# Editing a minibinder against a NUDIX hydrolase

The target is a NUDIX hydrolase from Actinomycetota.

Target sequence: MTIGDPSWFETHASRVVHAGYSTVRIDTVGLPGGGRMEREVVEHDDAVAIVPVTDDGDVLLLRQYRQPLGGYILEVPAGTLDVDGEEPEACGRRELREEIQHEASSWTWLTTFHNSAGWSTERTHVYLATGLRVSQMPEGFEPEAEEADMEVVALPFAAAREMVGDGTLTDAKSVIGILLAEPHVI

Starting binder, the first template: MTEEEKRKARYKKKYEKALANMIRSSEEEMEAIRNGPGGGSADAKRRVKRVEEMLERFKRVMNRPIEALS

Structure prediction before any mutation:
């Protein structure tokens, strides 16, 4: 079969090479002026991240195990948008209850960003959550895997903000969320 | 004590607790890496160094006076 001269960067074929939590595929893509390339694409559900700020001005972080690091990293609470039909803010509310047993009376969308557009479809929707109160863990919820070994770390927002600037906090959604939350909480 | 002195003491106690917990957890993590499979490997040493550097930065910020964190 002859590959025609399609519009720029037309996908000619896709082959799934792994299907698990994420789907990994190899796309064959046409190039301007002819020819083609192959690109590995990781399909992943979007994520929702929450910057939870208490009335006392503390941000609540989690000490989260991450297998790619083989260790722990400080992160804002977050979860996968993997419930059919669930909107990002509703996902954020559910994840906040599940991970740190809080509810929030005020939710502000801060941004949506592509995590790694060079190789993954994942986006992260980031919210500021304020007016926090403690809530009970949802009935029937059981922490699994990495969630079963999380610690909540409460820091003054100003300290967390400084930790973004000096490289103590290195998780992308946490860096972005703290930077964008600052005008709303300072 | 004045109300401001009470407020500073409460914040100091909270920050000291958060710092102590981070130190304990980080030290436990580093020990687990060193004692685990491949604990002498270049990969394990890089992972330990990452934790050490994060902890040093965390300590630097959390040991500042509260007024300086504005």
């Amino acid at each position: 079969m002859t590959i025609g001269d399609p519009s720029w960067f037309e996908t000619h074929a896709s082959r799934v090479v792994h299907a698990g939590y994420s789907t990994v595929r190899i796309d064959t893509v046409g190039l301007p002026g002819g020819g083609r390339m192959e690109r590995e694409v990781v399909e992943h559900d979007d994520a929702v991240a929450i910057v939870p700020v208490t009335d006392d001005g503390d941000v609540l972080l989690l000490r989260q195990y991450r297998q790619p690091l083989g260790g722990y990293i400080l992160e804002v609470p977050a979860g996968t948008l993997d419930v059919d039909g669930e909107e990002p803010e509703a996902c954020g509310r559910r994840e906040l209850r599940e991970e740190i047993q809080h509810e929030a009376s005020s939710w502000t969308w801060l941004t949506t960003f592509h995590n790694s557009a060079g190789w993954s479809t994942e986006r992260t929707h980031v919210y500021l959550a304020t007016g926090l109160r403690v809530s009970q863990m949802p009935e029937g919820f059981e922490p699994e895997a990495e969630e079963a070994d999380m610690e909540v770390v409460a820091l003054p927002f100003a300290a967390a903000r400084e930790m973004v600037g000096d490289g103590t906090l290195t998780d992308a959604k946490s860096v972005i969320g703290i930077l964008l939350a600052e005008p709303h909480v300072i | 004590m004045t109300e401001e002195e009470k407020r500073k003491a409460r914040y100091k106690k909270k920050y000291e607790k958060a710092l102590a917990n981070m130190i304990r957890s980080s030290e436990e993590e580093m020990e687990a890496i060193r004692n685990g499979p491949g604990g002498g490997s270049a990969d394990a040493k890089r992972r330990v160094k990452r934790v050490e550097e994060m902890l040093e930065r965390f300590k630097r910020v959390m040991n500042r006076p509260i007024e300086a964190l504005s």

All structures and binding effects here are computed predictions, not measurements.

## Contacts along both helices

Q: The binder's Lys14 pairs with target Asp58, its Ser25 hydrogen-bonds to target Arg63 and Glu151, and its Val61 rests on target Ala159, Glu162 and Met163. What is the predicted impact of changing lysine 14 to arginine, serine 25 to lysine and valine 61 to isoleucine?

A: Strongly negative. Arg14 and Lys25 both form salt bridges, but the Arg63 hydrogen bond disappears and Ile61 shifts toward target Thr168. Neighboring binder residues lose packing, suggesting that the larger side chains unsettle the fit.

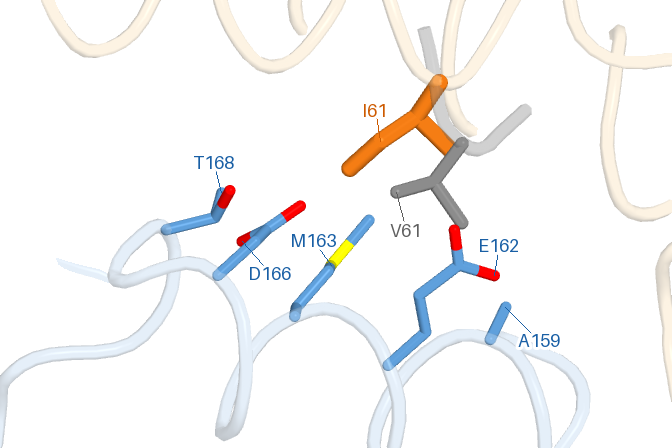
Valine 61 to isoleucine near target Ala159, Glu162, Met163 and Thr168, with the old side chain gray, the new one orange and target residues blue. Throughout, dashed lines are the polar contacts of just the one model drawn; the text follows the consensus of the predictions, so the two can differ.

Q: Besides Ser25, the binder uses Arg47 to bond to the target's Gly70 backbone and Leu69 to cover target Ala159. Are serine 25 to tryptophan, arginine 47 to tyrosine and leucine 69 to lysine together expected to be enhancing, neutral or detrimental?

A: Highly detrimental. Trp25 reaches target Met150 and Val153, but Lys69 finds no lasting partner. Tyr47 bonds to the target's Tyr72 backbone while binder Arg50 lets go of it. The added contacts apparently cannot offset the losses.

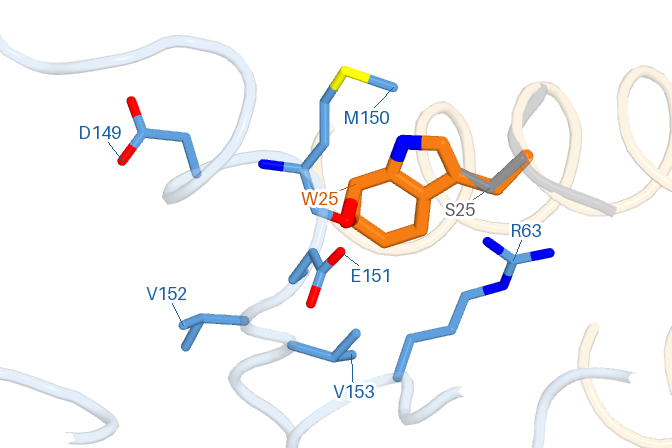
Serine 25 to tryptophan near target Arg63, Met150, Glu151 and Val153.

Q: Binder Tyr15 lies against target Pro156, binder Glu29 pairs with target Arg63, and both Glu29 and binder Arg50 bond to the target's Tyr72 backbone. With tyrosine 15 to lysine, glutamate 29 to methionine and arginine 50 to glutamate, is predicted binding tighter or looser?

A: Looser than the template's. Met29 still packs against Arg63 and Tyr72, while Lys15 and Glu50 only graze the target. Losing the salt bridge and both backbone bonds is a likely cause.

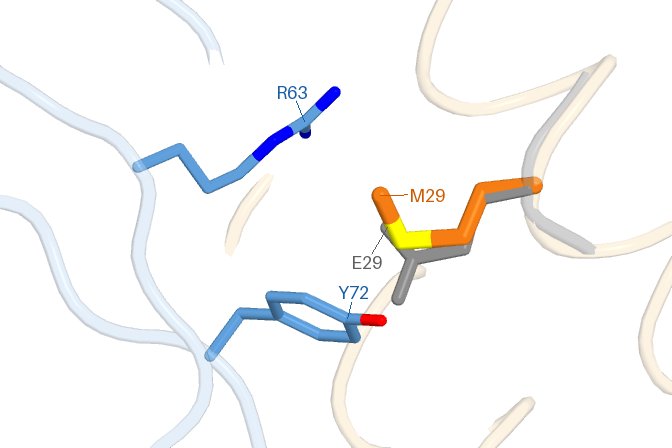
Glutamate 29 to methionine by target Arg63 and Tyr72, with the old binder laid onto the new pose.

## The hydrophobic patch and its rim

Q: Binder Phe58 nestles among target Leu74, Leu155, Met163 and Thr168. Binder Met54 also touches Thr168, and binder Ser70 skims target Ala158. How would you describe the predicted impact of methionine 54 to asparagine, phenylalanine 58 to leucine and serine 70 to methionine?

A: Very negative, with no reliable placement on the target. Smaller side chains at 54 and 58, one of them polar, may leave this greasy patch poorly covered.

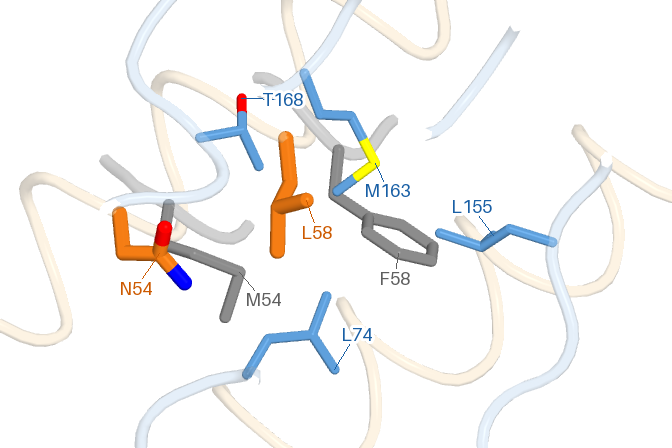
Phenylalanine 58 to leucine and methionine 54 to asparagine, with target Leu74, Leu155, Met163 and Thr168.

Q: Next to the binder's Phe58, its Arg57 bonds to the target's Asp166 backbone; its Ser26 just brushes target Arg63. How would you classify the expected effect on affinity of serine 26 to threonine, arginine 57 to lysine and phenylalanine 58 to tyrosine?

A: Severely detrimental. Thr26 remains peripheral, Lys57 bonds to target Gly167 instead, and Tyr58 keeps only Thr168 from the old pocket. A hydroxyl is probably hard to bury among such nonpolar neighbors.

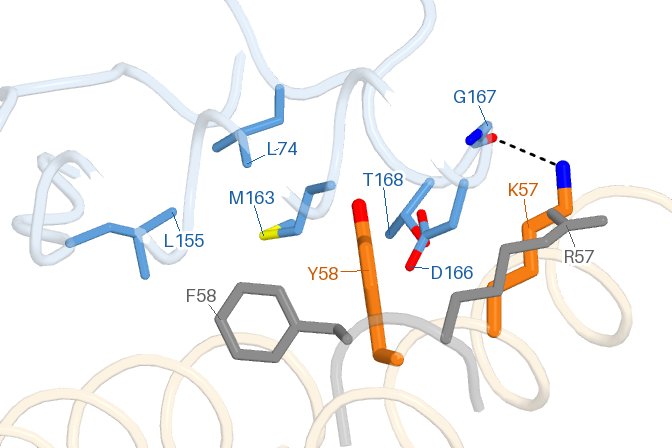
Phenylalanine 58 to tyrosine and arginine 57 to lysine, with target Leu74, Leu155, Met163 and Asp166 through Thr168.

Q: Binder Ile33 grazes target Gly70, and binder Arg64 forms a salt bridge with target Glu162. Should a variant with isoleucine 33 to methionine and arginine 64 to proline bind more tightly or more loosely?

A: Much more loosely, by prediction. Met33 adds little, Pro64 holds nothing, and the backbone bonds made by binder Arg50 and Arg57 vanish. Proline removes the charge and may also distort helix 2.

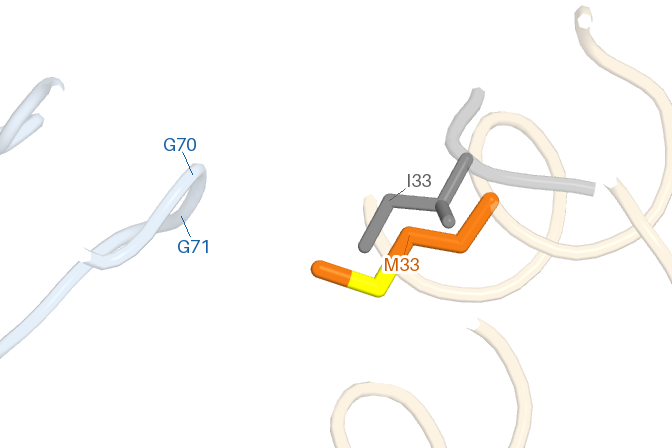
Isoleucine 33 to methionine beside target Gly70 and Gly71.

## Around target Arg63 and Tyr72

Q: The binder's Ser25 and Ser26 sit by target Arg63, and its Arg64 pairs with target Glu162. What impact is predicted for serine 25 to histidine, serine 26 to asparagine and arginine 64 to lysine?

A: A large negative one, and the complex cannot be modelled with confidence. Since lysine preserves the charge at 64, crowding near Arg63 is the likelier culprit.

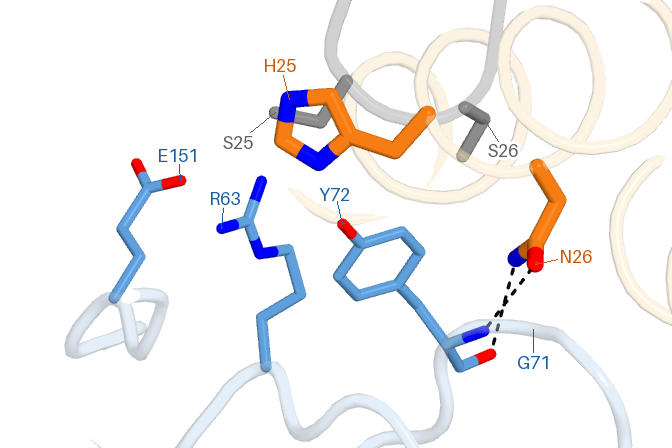
Serine 25 to histidine and serine 26 to asparagine near target Arg63, Tyr72 and Glu151.

Q: Binder Glu29 and Arg50 both hold the target's Tyr72 backbone, and Glu29 also engages target Arg63. Is combining glutamate 29 to asparagine with arginine 50 to glutamate predicted to be enhancing, neutral or detrimental?

A: Markedly detrimental, leaving no dependable binding position. Asparagine is short and uncharged, and glutamate cannot donate hydrogen bonds as arginine does, so both anchors probably fail.

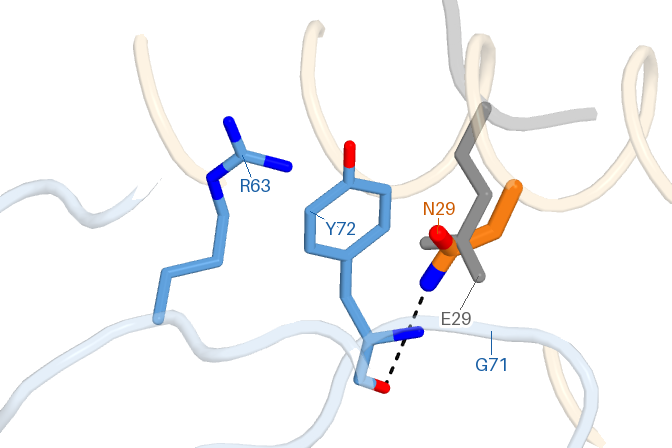
Glutamate 29 to asparagine near target Arg63, Gly71 and Tyr72.

Q: Binder Ser26 hardly meets the target, whereas binder Glu29 and Arg64 pair with target Arg63 and Glu162. Would serine 26 to tyrosine, glutamate 29 to serine and arginine 64 to serine tighten or loosen predicted binding?

A: Loosen it greatly, and where the variant sits is uncertain. Serine can replace neither salt bridge, which may free both ends of the interface.

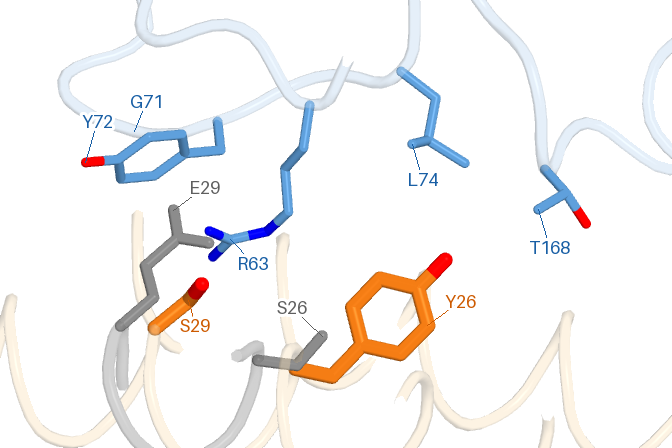
Glutamate 29 to serine and serine 26 to tyrosine near target Arg63 and Tyr72, with the variant laid onto the template's pose.

Q: Binder Met22 leans on target Leu74 and Val153, and binder Arg50 bonds to target Tyr72. How would you describe the expected impact of methionine 22 to tryptophan with arginine 50 to alanine?

A: Strongly negative. Trp22 keeps its neighbors and adds Arg63, but Ala50 makes no stable contact and binder Phe58 loses Leu74. The bulky ring may displace Phe58, compounding the lost hydrogen bond.

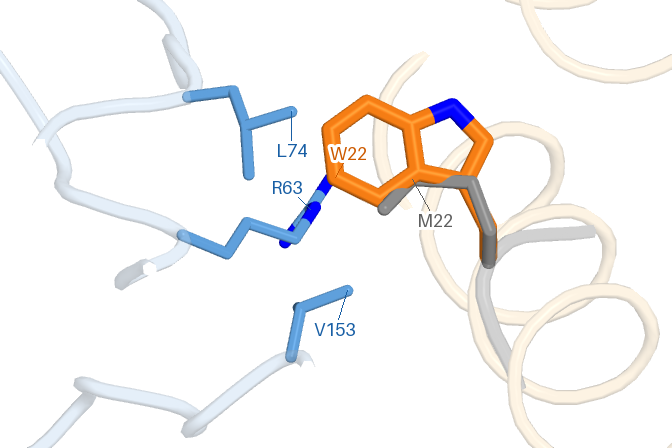
Methionine 22 to tryptophan among target Arg63, Leu74 and Val153.

Q: Binder Ala18 skims target Ala154, while binder Glu29 holds target Arg63 and binder Phe58 fills the hydrophobic patch. How would you classify the predicted effect of alanine 18 to aspartate, glutamate 29 to aspartate and phenylalanine 58 to methionine?

A: Highly detrimental, with no convincing bound arrangement. Asp18 brings charge to a nonpolar surface, Asp29 has less reach and Met58 lacks the ring; any of these could contribute.

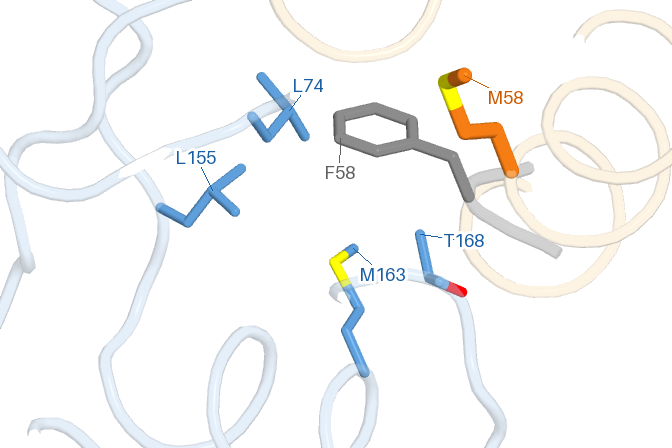
Phenylalanine 58 to methionine by target Leu74, Leu155, Met163 and Thr168, with the variant laid onto the template's pose.

Q: Binder Ser25 hydrogen-bonds to target Arg63 and Glu151, and binder Arg64 pairs with target Glu162. With serine 25 to alanine and arginine 64 to lysine, is predicted binding tighter or looser?

A: Tighter, and this variant becomes the template. Ala25 gives up Glu151 but keeps its backbone bond to Arg63, while Lys64 retains the salt bridge and packs against Glu162. Binder Tyr11 also gains target Asp56. Given the lysine, tryptophan and histidine variants, small size seems to matter more at 25 than a hydroxyl.

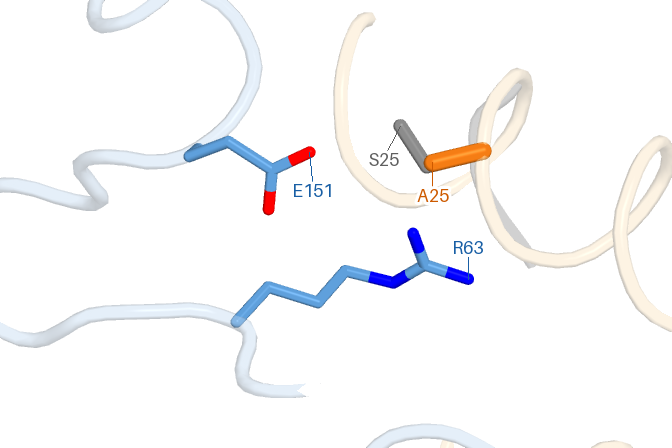
Serine 25 to alanine beside target Arg63 and Glu151.

## Helix 2 and the outer contacts

Q: Binder Met54 touches target Thr168, and binder Pro65 touches target Pro156. What is the predicted impact of methionine 54 to arginine with proline 65 to leucine?

A: Negligible, so the template stays. Leu65 keeps Pro156, and Arg54 takes over the bond to the target's Tyr72 backbone from binder Arg50. This looks like an even exchange.

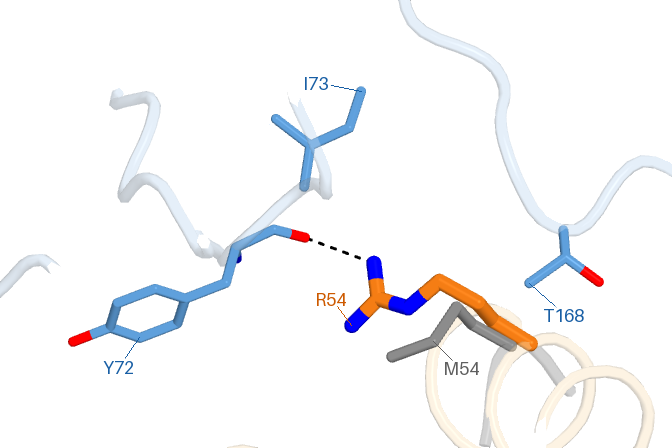
Methionine 54 to arginine near target Tyr72, Ile73 and Thr168.

Q: The binder's Glu29 and Lys64 pair with target Arg63 and Glu162, on either side of its buried Phe58. Are glutamate 29 to tyrosine, phenylalanine 58 to tyrosine and lysine 64 to phenylalanine expected to be enhancing, neutral or detrimental?

A: Severely detrimental, and no trustworthy complex emerges. Two salt bridges become impossible and a hydroxyl again faces the nonpolar pocket, a plausible triple cost.

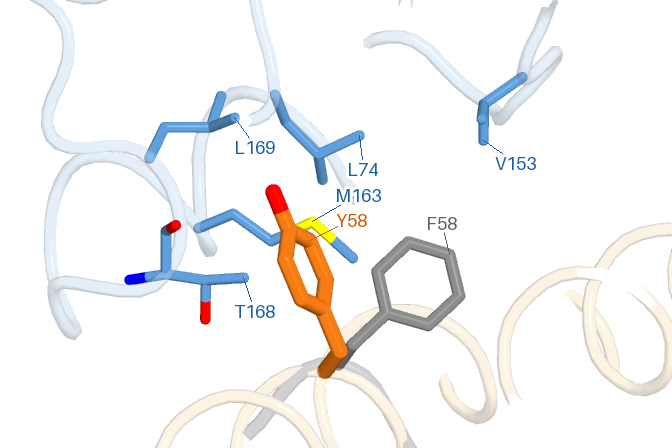
Phenylalanine 58 to tyrosine by target Leu74, Val153, Met163 and Thr168, with the variant laid onto the template's pose.

Q: Binder Tyr11, Lys14 and Arg50 engage target Asp56, Asp58 and Tyr72, respectively. Would tyrosine 11 to isoleucine, lysine 14 to histidine and arginine 50 to proline tighten or loosen predicted binding?

A: Loosen it sharply, with the variant's position left unresolved. Mostly neutral histidine is a poor partner for aspartate, and proline may kink helix 2 besides removing a hydrogen bond donor.

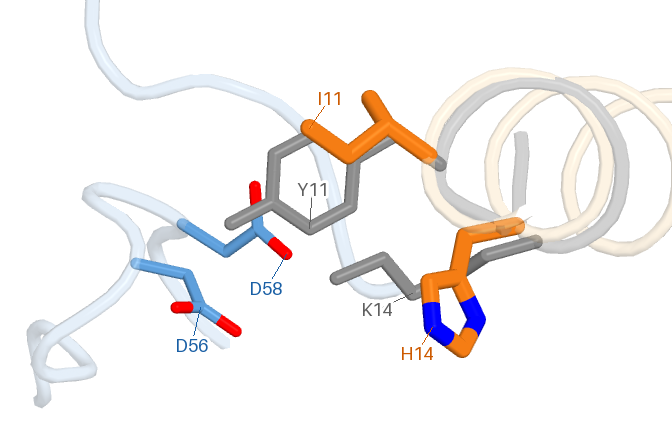
Lysine 14 to histidine and tyrosine 11 to isoleucine by target Asp56 and Asp58, with the variant laid onto the template's pose.

Q: Binder Arg50 and Arg57 bond to the target backbone at Tyr72 and Asp166, and binder Lys64 pairs with target Glu162. What impact is expected from arginine 50 to tyrosine, arginine 57 to tyrosine and lysine 64 to asparagine?

A: A very negative one, without a credible docked structure. Helix 2 loses three long, positive side chains that seem well suited to the target's backbone carbonyls and acidic rim.

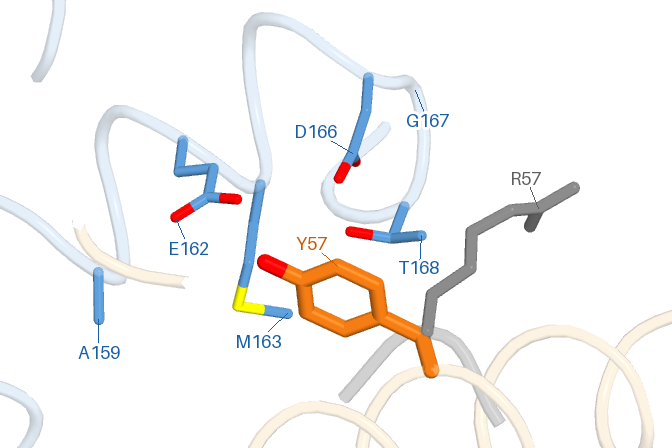
Arginine 57 to tyrosine near target Glu162, Met163, Asp166 and Thr168.

Q: Binder Tyr11 bonds to target Asp56, binder Met54 touches target Thr168, and binder Glu56 has no regular partner. How would you classify the predicted effect of tyrosine 11 to asparagine, methionine 54 to phenylalanine and glutamate 56 to lysine?

A: Enhancing, and all three edits join the template. Phe54 spans target Leu74 and Thr168, probably covering the hydrophobic patch more fully. Asn11 only brushes Asp56, and Lys56 stays unattached, though its charge may suit this acidic target. Their separate contributions are unknown.

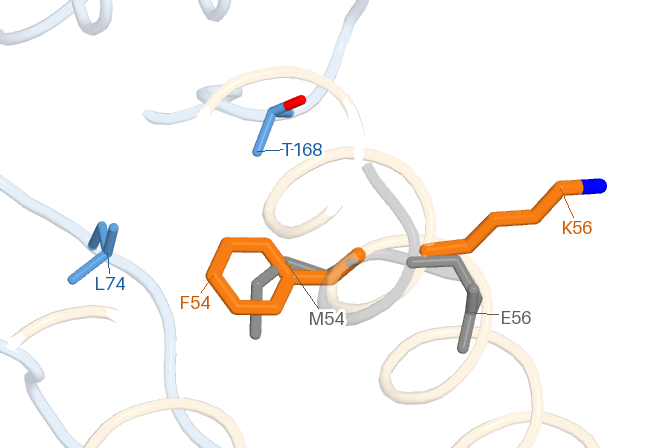
Methionine 54 to phenylalanine and glutamate 56 to lysine, with target Leu74 and Thr168.

Q: Binder Ala18 skims target Ala154, while binder Gly40, in a loop, and Pro65 now make no lasting contact. With alanine 18 to valine, glycine 40 to lysine and proline 65 to valine, is predicted binding tighter or looser?

A: Tighter, so these edits are kept. Val65 packs against target Pro156, which binder Leu69 releases along with target Ala159. Val18 lightly meets target Val153 through Leu155, and Lys40 has no steady partner. The valines may fit these nonpolar edges better, but the contacts alone do not explain the gain.

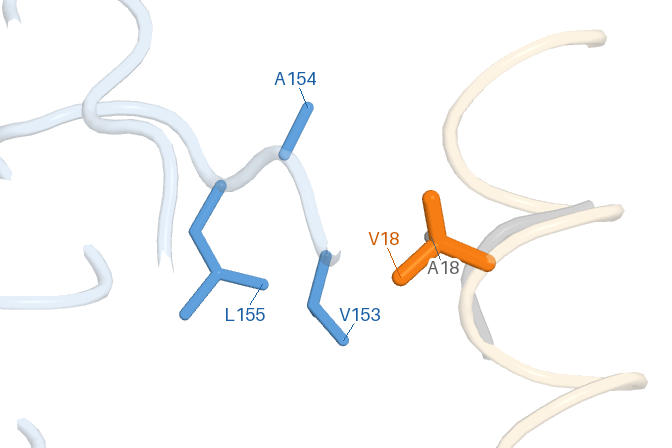
Alanine 18 to valine beside target Val153, Ala154 and Leu155.

## The whole interface

This last variant is the best overall, with a confidently modelled interface and far better predicted binding than the start. It carries Asn11, Val18, Ala25, Lys40, Phe54, Lys56, Lys64 and Val65.

Final sequence: MTEEEKRKARNKKKYEKVLANMIRASEEEMEAIRNGPGGKSADAKRRVKRVEEFLKRFKRVMNKVIEALS

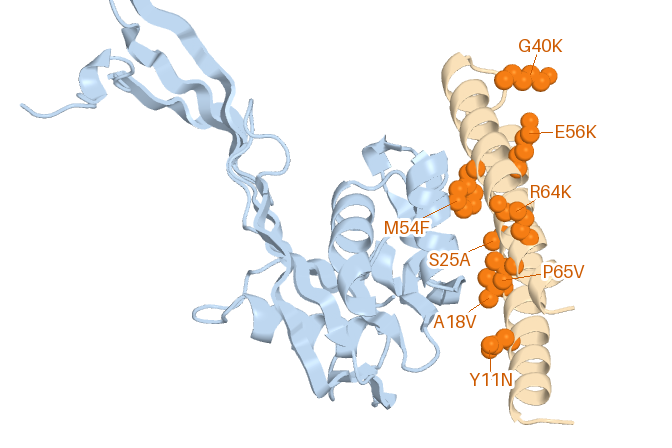
The final complex, with the target pale blue, the binder pale orange and side chains that differ from the start as orange spheres.

The predictions favor a nonpolar center over the target's Leu74, Val153, Leu155, Met163 and Thr168, built from binder Met22, Phe54, Phe58, Val61 and Met62. Binder Tyr15 and Val65 extend that cover to target Pro156.

Around it, they favor matched charges: binder Lys14 for target Asp58, binder Glu29 for target Arg63, and a positive residue at 64 for target Glu162. Long hydrogen bond donors, the binder's Arg47, Arg50 and Arg57, suit the target backbone at Gly70, Tyr72 and Asp166.

Because edits come in groups, individual effects remain inferences. Still, the predictions favor keeping binder position 25 small, leaving Glu29, Arg50 and Phe58 in place, and avoiding new prolines in helix 2.